Client: The target is a DUF1642 domain-containing protein from Lactobacillaceae: MPDDLPVIPMAAGDEIEIAKMRGQSIIELLEPLYSTDTLKTSQSVTGVWTWAVDHSDTFARAWLLGVWRVEETGEIVKLEAEK

The starting nanobody is: QVQLQESGGGVVGPGGSLRLACAFSGRTSSVSVVAWFRQTPGEERDFVAAIKWGSGRTSYGDFVEGRFTITRDNAKNTVNLQMNFLKPEDTADYYCAAGAGLRGEPSRTYWGQGTQVTVSS

In silico complex, binder last:
Amino acid sequence: MPDDLPVIPMAAGDEIEIAKMRGQSIIELLEPLYSTDTLKTSQSVTGVWTWAVDHSDTFARAWLLGVWRVEETGEIVKLEAEK
Amino acid sequence: QVQLQESGGGVVGPGGSLRLACAFSGRTSSVSVVAWFRQTPGEERDFVAAIKWGSGRTSYGDFVEGRFTITRDNAKNTVNLQMNFLKPEDTADYYCAAGAGLRGEPSRTYWGQGTQVTVSS
């Protein structure tokens, strides 16, 4: 096992998995967190998005790799690459 | 490896409600996320809603605007989409999709065959 897999909270991995199934880009996923004309307070009150902002490099690595270790359980999640 | 069957489509008037169901079978323990999409002729599929099987975390397309609710029933291996305040622009084929993969395998996306929702004025 590579020892540099990103380690992310389960909620963060859930959001990546859902966003990739939706076909979102990482920019679309993160846009509500940084936009001044959205409901930023509702986004900023969820712990996963606070974590993602504070650990954005780790979050982005998990997104790009499509594989990560779940912090709470130690399980590895790997998504099949799309064509 | 996972089969999906949608049901609950039909014809309803504006402002009406419908409840769609997606039953999955096969290697059901491998399902990690279930989603609904919709498609009108000549258009690309639109994301409607998703639910993570384990955590229950949900996500909705912007056009839903609080009108739809996705829920799961672990015992029956089903996901439901409660659709309220339906508008004519909600008319579409609605598709269930599942992301599934056993531990150690990459997750893959499986699709159902669709159920038609028609909102006629």
């Amino acid at each position: 096992m590579p020892d540099d897999l990103p380690v992310i909270p389960m909620a963060a991995g859930d959001e990546i998995e859902i966003a990739k199934m939706r076909g979102q880009s990482i920019i679309e996923l993160l846009e509500p967190l940084y936009s001044t004309d959205t409901l930023k307070t509702s986004q900023s009150v969820t712990g996963v998005w606070t974590w993602a902002v504070d650990h954005s490099d780790t979050f982005a690595r998990a997104w790009l790799l499509g594989v990560w270790r779940v912090e709470e359980t130690g399980e590895i999640v790997k998504l099949e690459a799309e064509k | 490896q996972v089969q999906l069957q949608e049901s609950g489509g039909g014809v309803v008037g504006p402002g009406g409600s419908l409840r769609l169901a997606c039953a999955f079978s096969g290697r059901t323990s491998s399902v990690s996320v279930v989603a609904w999409f919709r498609q009108t002729p000549g258009e690309e599929r639109d994301f409607v809603a998703a639910i993570k099987w384990g955590s229950g975390r949900t996500s909705y397309g912007d056009f839903v605007e609080g009108r739809f609710t996705i829920t799961r029933d672990n015992a029956k291996n089903t996901v439901n989409l409660q659709m309220n305040f339906l508008k004519p622009e909600d008319t579409a084929d609605y598709y269930c999709a599942a992301g599934a993969g056993l531990r150690g395998e990459p997750s893959r996306t499986y699709w159902g065959q669709g159920t038609q929702v028609t909102v006629s004025s």

Consultant: All structures and binding changes here are computed predictions, not laboratory measurements.

Client: Numbering sequentially along each chain, would S107→Y + T109→S be a step backward for this binder?

Consultant: Yes, predicted binding worsens, so the starting design remains our reference. In CDR3, S107 pairs its backbone with target K78 and E80 and rests against L79, while T109 grazes target M21. Tyrosine may crowd that pairing, but the mutant has no reliable pose to confirm it.

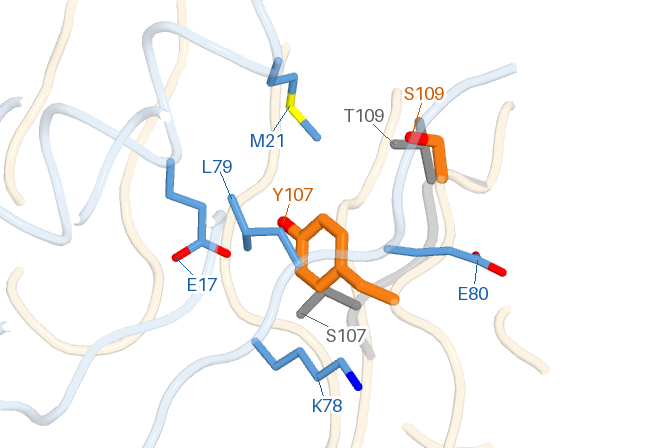
S107→Y + T109→S overlaid on the reference pose, with old side chains gray, new ones orange, and target K78, L79 and E80 blue. The close-ups each come from a single predicted structure, whose polar contacts are dashed; the discussion ignores those that don't recur across predictions.

Client: What's the likely effect of V33→A + S107→D?

Consultant: Likely a large loss in binding, with no dependable placement. V33 in CDR1 sits against target E17 and M21. Alanine offers less surface there, and aspartate brings negative charge near target E80; either could hurt.

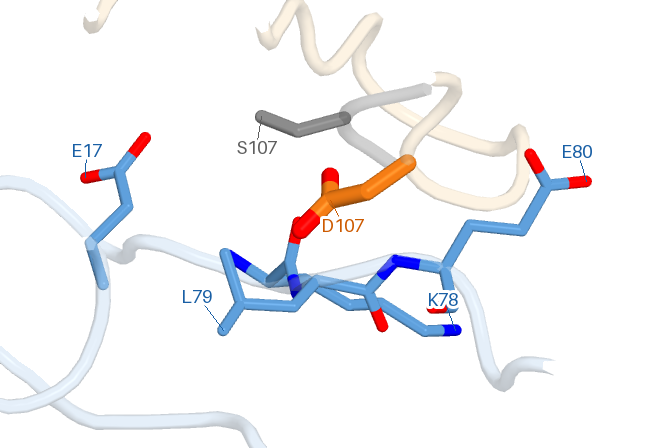
S107→D overlaid on the reference pose beside target K78, L79 and E80.

Client: Would G99→R + G101→L tighten or loosen the grip on the target?

Consultant: Tighten it, by prediction, so this mutant becomes the reference. These CDR3 glycines offer almost no contact. Now R99 hydrogen-bonds to the backbone of target E17 and lies against M21, while L101 meets target V77. The side chains plausibly fill unused space, though their contributions aren't separated here.

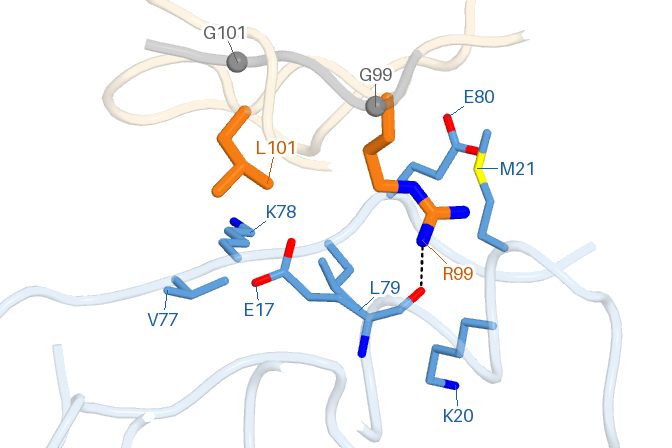
G99→R + G101→L near target E17, M21 and V77.

Client: Would S32→A + T109→L set the binder back?

Consultant: Yes, modelled binding falls sharply, and the pose is uncertain. In the reference, S32 in CDR1 hydrogen-bonds to target E17, and T109 to target E80. Losing the serine hydroxyl or accommodating the larger leucine could be responsible.

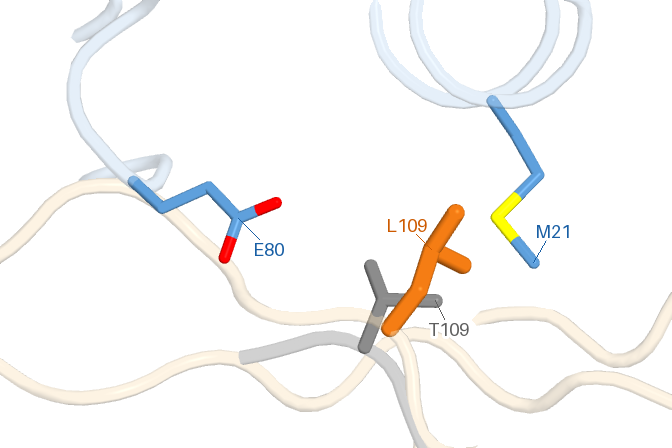
T109→L overlaid on the reference pose near target M21 and E80.

Client: What should I expect from K52→R + S59→D?

Consultant: Likely no real change, so neither edit is kept. In CDR2, K52 forms salt bridges with target D14 and E17; R52 instead pairs with target E15 and touches I18. D59 gives up serine's hydrogen bond to target R22 and sits near the like-charged E15. Gains and losses may cancel.

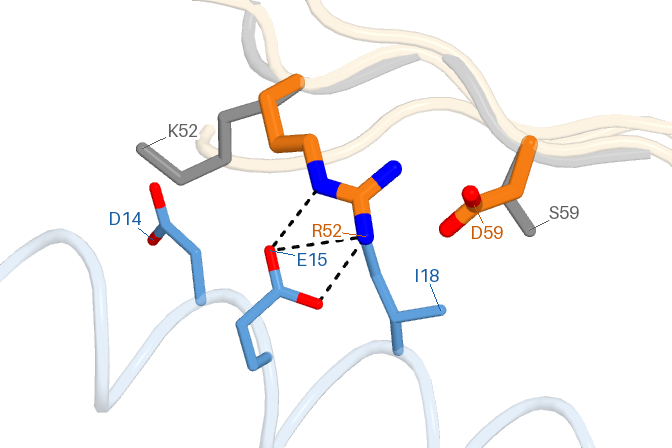
K52→R + S59→D near target D14, E15 and I18, with the reference overlaid on the mutant's pose.

Client: Would L101→S + R108→K strengthen or weaken the hold?

Consultant: Neither, the predictions suggest, and the reference stands. S101 loses leucine's contact with target V77, while binder position 108 only brushes target E80 either way. That V77 contact seems dispensable, hinting that R99 matters more in the earlier gain.

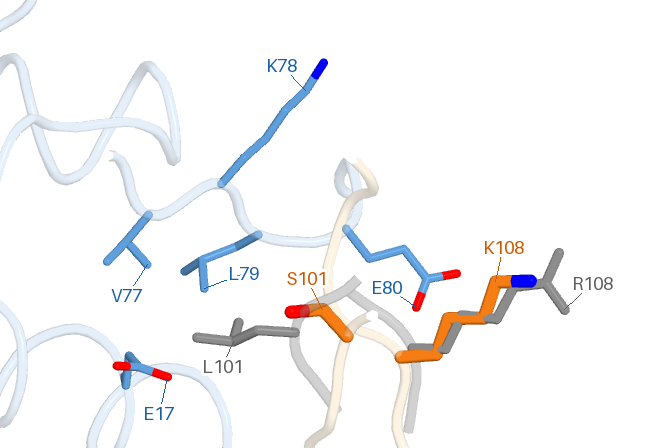
L101→S + R108→K near target V77 and E80.

Client: Would A97→L be a step backward?

Consultant: Yes, a large one in predicted binding. A97, at the base of CDR3, scarcely reaches target M21, and the mutant has no trustworthy pose. Leucine may be too bulky there, though that faint contact alone doesn't explain the loss.

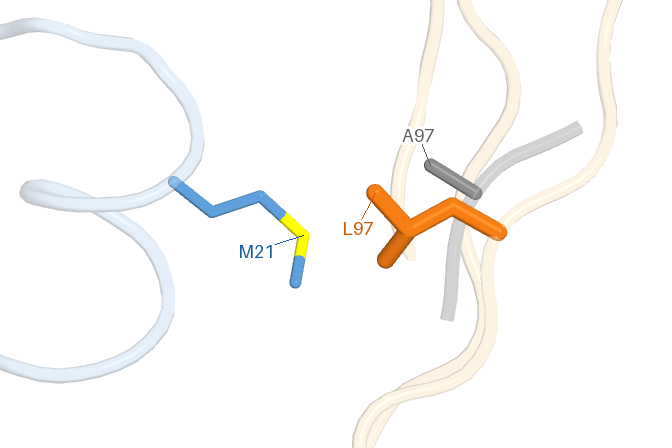
A97→L beside target M21.

Client: What's the likely effect of R57→K + S107→T?

Consultant: A steep loss in computed binding, leaving the placement unresolved. R57 in CDR2 forms a salt bridge with target E15 and leans on I18. Lysine keeps the charge but loses arginine's broad hydrogen-bonding tip, while threonine adds a branch beside the backbone pairing with target K78. Either might disrupt the fit.

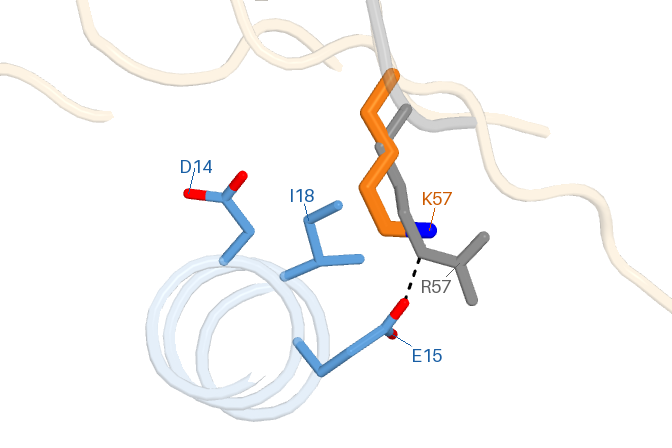
R57→K near target D14, E15 and I18.

Client: Would S55→W + R99→K tighten or loosen the grip?

Consultant: Loosen it greatly, by prediction, with no convincing pose. S55 in CDR2 hydrogen-bonds to target D14, and R99 engages target E17 and M21. Bulky tryptophan may not fit, or lysine may fail to reproduce arginine's contacts.

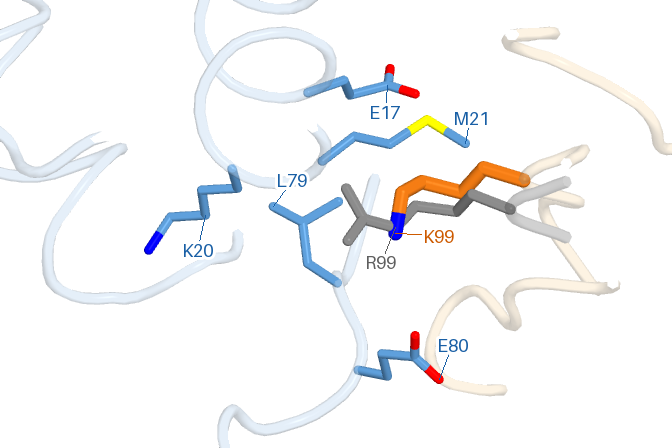
R99→K near target E17 and M21.

Client: Would A35→P + R57→G cost the binder ground?

Consultant: Yes, expected binding is far worse, and no clear pose emerges. A35 in CDR1 rests against target M21, and proline could distort the binder's strand there. Glycine also removes the side chain that reaches target E15 and I18.

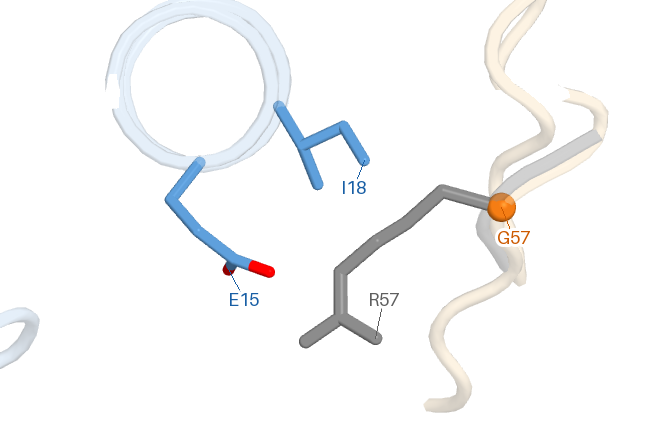
R57→G overlaid on the reference pose beside target E15 and I18.

Client: What is R57→T alone likely to do?

Consultant: Lower predicted binding. The pose is unreliable, but short, neutral threonine cannot replace the salt bridge to target E15, suggesting that the arginine itself matters.

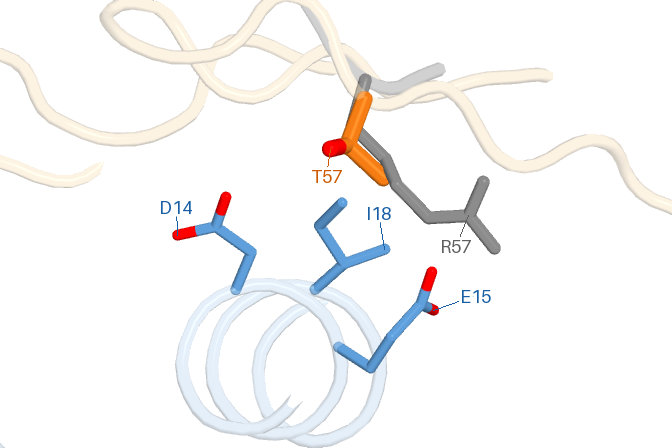
R57→T near target D14, E15 and I18.

Client: Would K52→H firm up or relax the hold?

Consultant: Neither, likely, so K52 stays. Histidine trades the salt bridges to target D14 and E17 for hydrogen bonds and adds contact with I18, while binder R99 loses its bond to the target backbone. Polar contacts seem able to substitute for charge here.

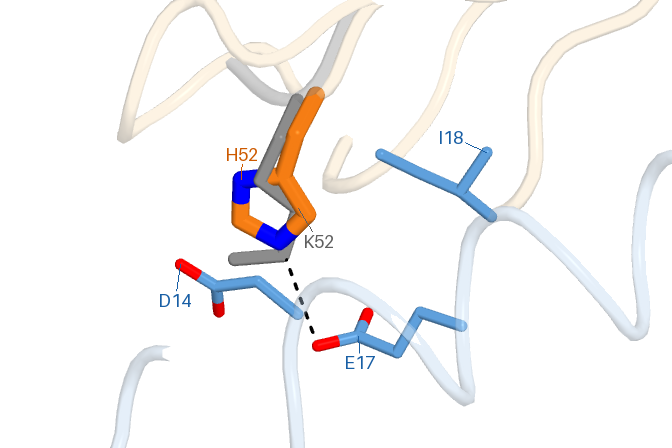
K52→H near target D14, E17 and I18.

Client: Would R57→N be a step backward?

Consultant: Yes, modelled binding worsens, without a settled pose. Asparagine can hydrogen-bond but, like threonine, lacks the reach and positive charge that appear to suit target E15.

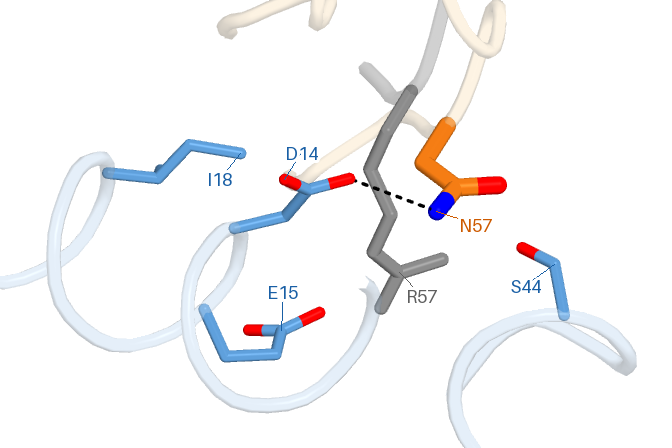
R57→N near target D14, E15 and I18.

Client: What's the likely effect of L101→R?

Consultant: A large predicted loss in binding, with no credible placement. L101 lies against hydrophobic target V77. Since the mutant carrying serine here holds level, arginine's length or charge is a likelier cause than simply losing that contact.

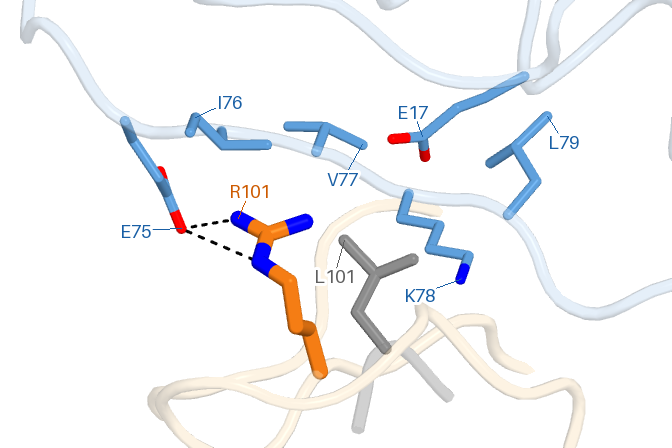
L101→R near target V77, K78 and L79.

Client: Would S59→W tighten or loosen the grip?

Consultant: Tighten it, according to the prediction, and this becomes the reference. Serine's hydrogen bond to target R22 gives way to a ring that covers target D14 and I18 and hydrogen-bonds to E15. Binder R57 leaves target I18 but gains a salt bridge to D14 and a bond to A11's backbone. Together these may outweigh binder S55 losing its bond to target D14.

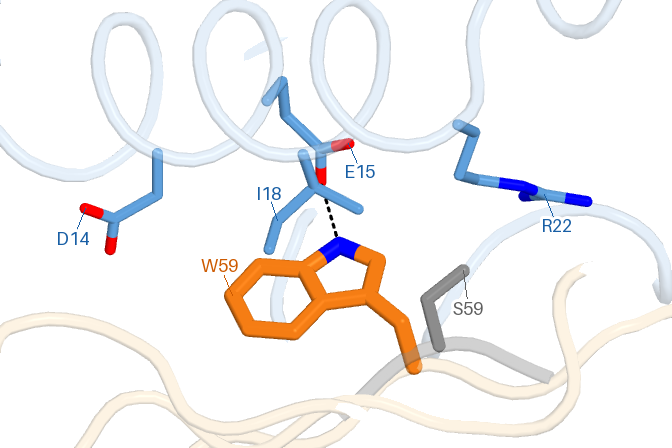
S59→W near target D14, E15, I18 and R22.

Client: Would T109→V set the binder back?

Consultant: No, it is a predicted step forward, and the edit is kept. T109 makes a backbone hydrogen bond to target E80, whereas V109 merely skims target M21. Valine keeps threonine's branched shape without the hydroxyl, which might suit its surroundings, but the contacts don't explain the gain.

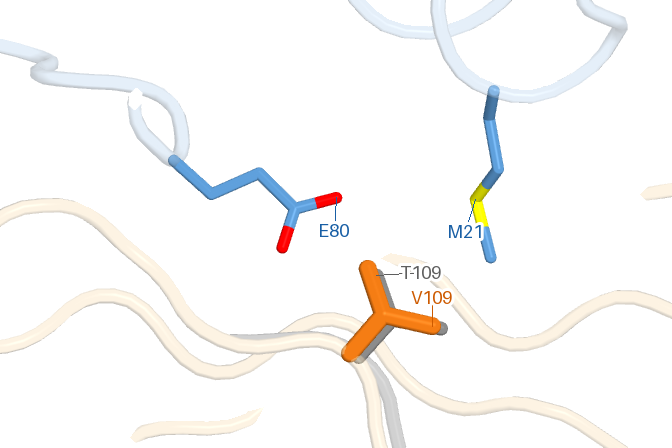
T109→V near target M21 and E80.

Client: Which design comes out best overall?

Consultant: The one carrying S59→W + G99→R + G101→L + T109→V: QVQLQESGGGVVGPGGSLRLACAFSGRTSSVSVVAWFRQTPGEERDFVAAIKWGSGRTWYGDFVEGRFTITRDNAKNTVNLQMNFLKPEDTADYYCAARALLRGEPSRVYWGQGTQVTVSS

Its predicted binding is far better than the starting design's, with moderate confidence in the interface.

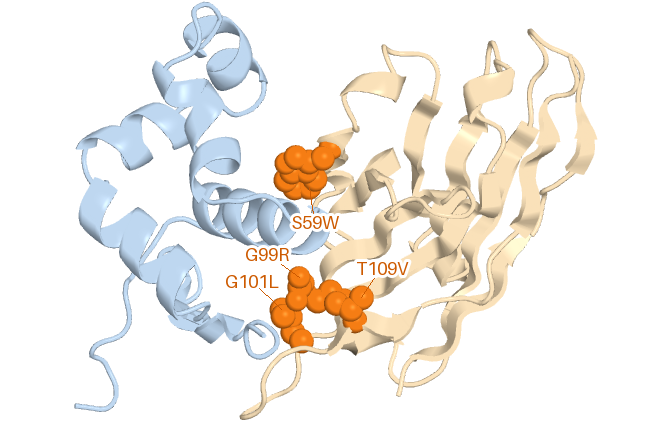
The whole final complex, with the target pale blue, the binder pale orange and side chains that differ from the start as orange spheres.

Client: What does this target want from a binder?

Consultant: The predictions favor positive and hydrogen-bonding groups facing the target's acidic helix at D14, E15 and E17. The binder supplies arginines at 57 and 99, serine at 32 and lysine at 52, where histidine does about as well. They also favor tryptophan at 59 over target D14 and I18. Binder V33, A35 and F37 provide nonpolar contact around target M21, with F47 against target R22.

Along target K78 to E80, the binder's P106 packs closely and its small S107 supplies backbone pairing. Nearby, valine is favored over threonine at binder position 109.

The clearest things to avoid in the binder are a short, neutral residue at 57, leucine's bulk at 97 and arginine at 101. Replacing S107 also looks risky, although every such mutant carries a second edit.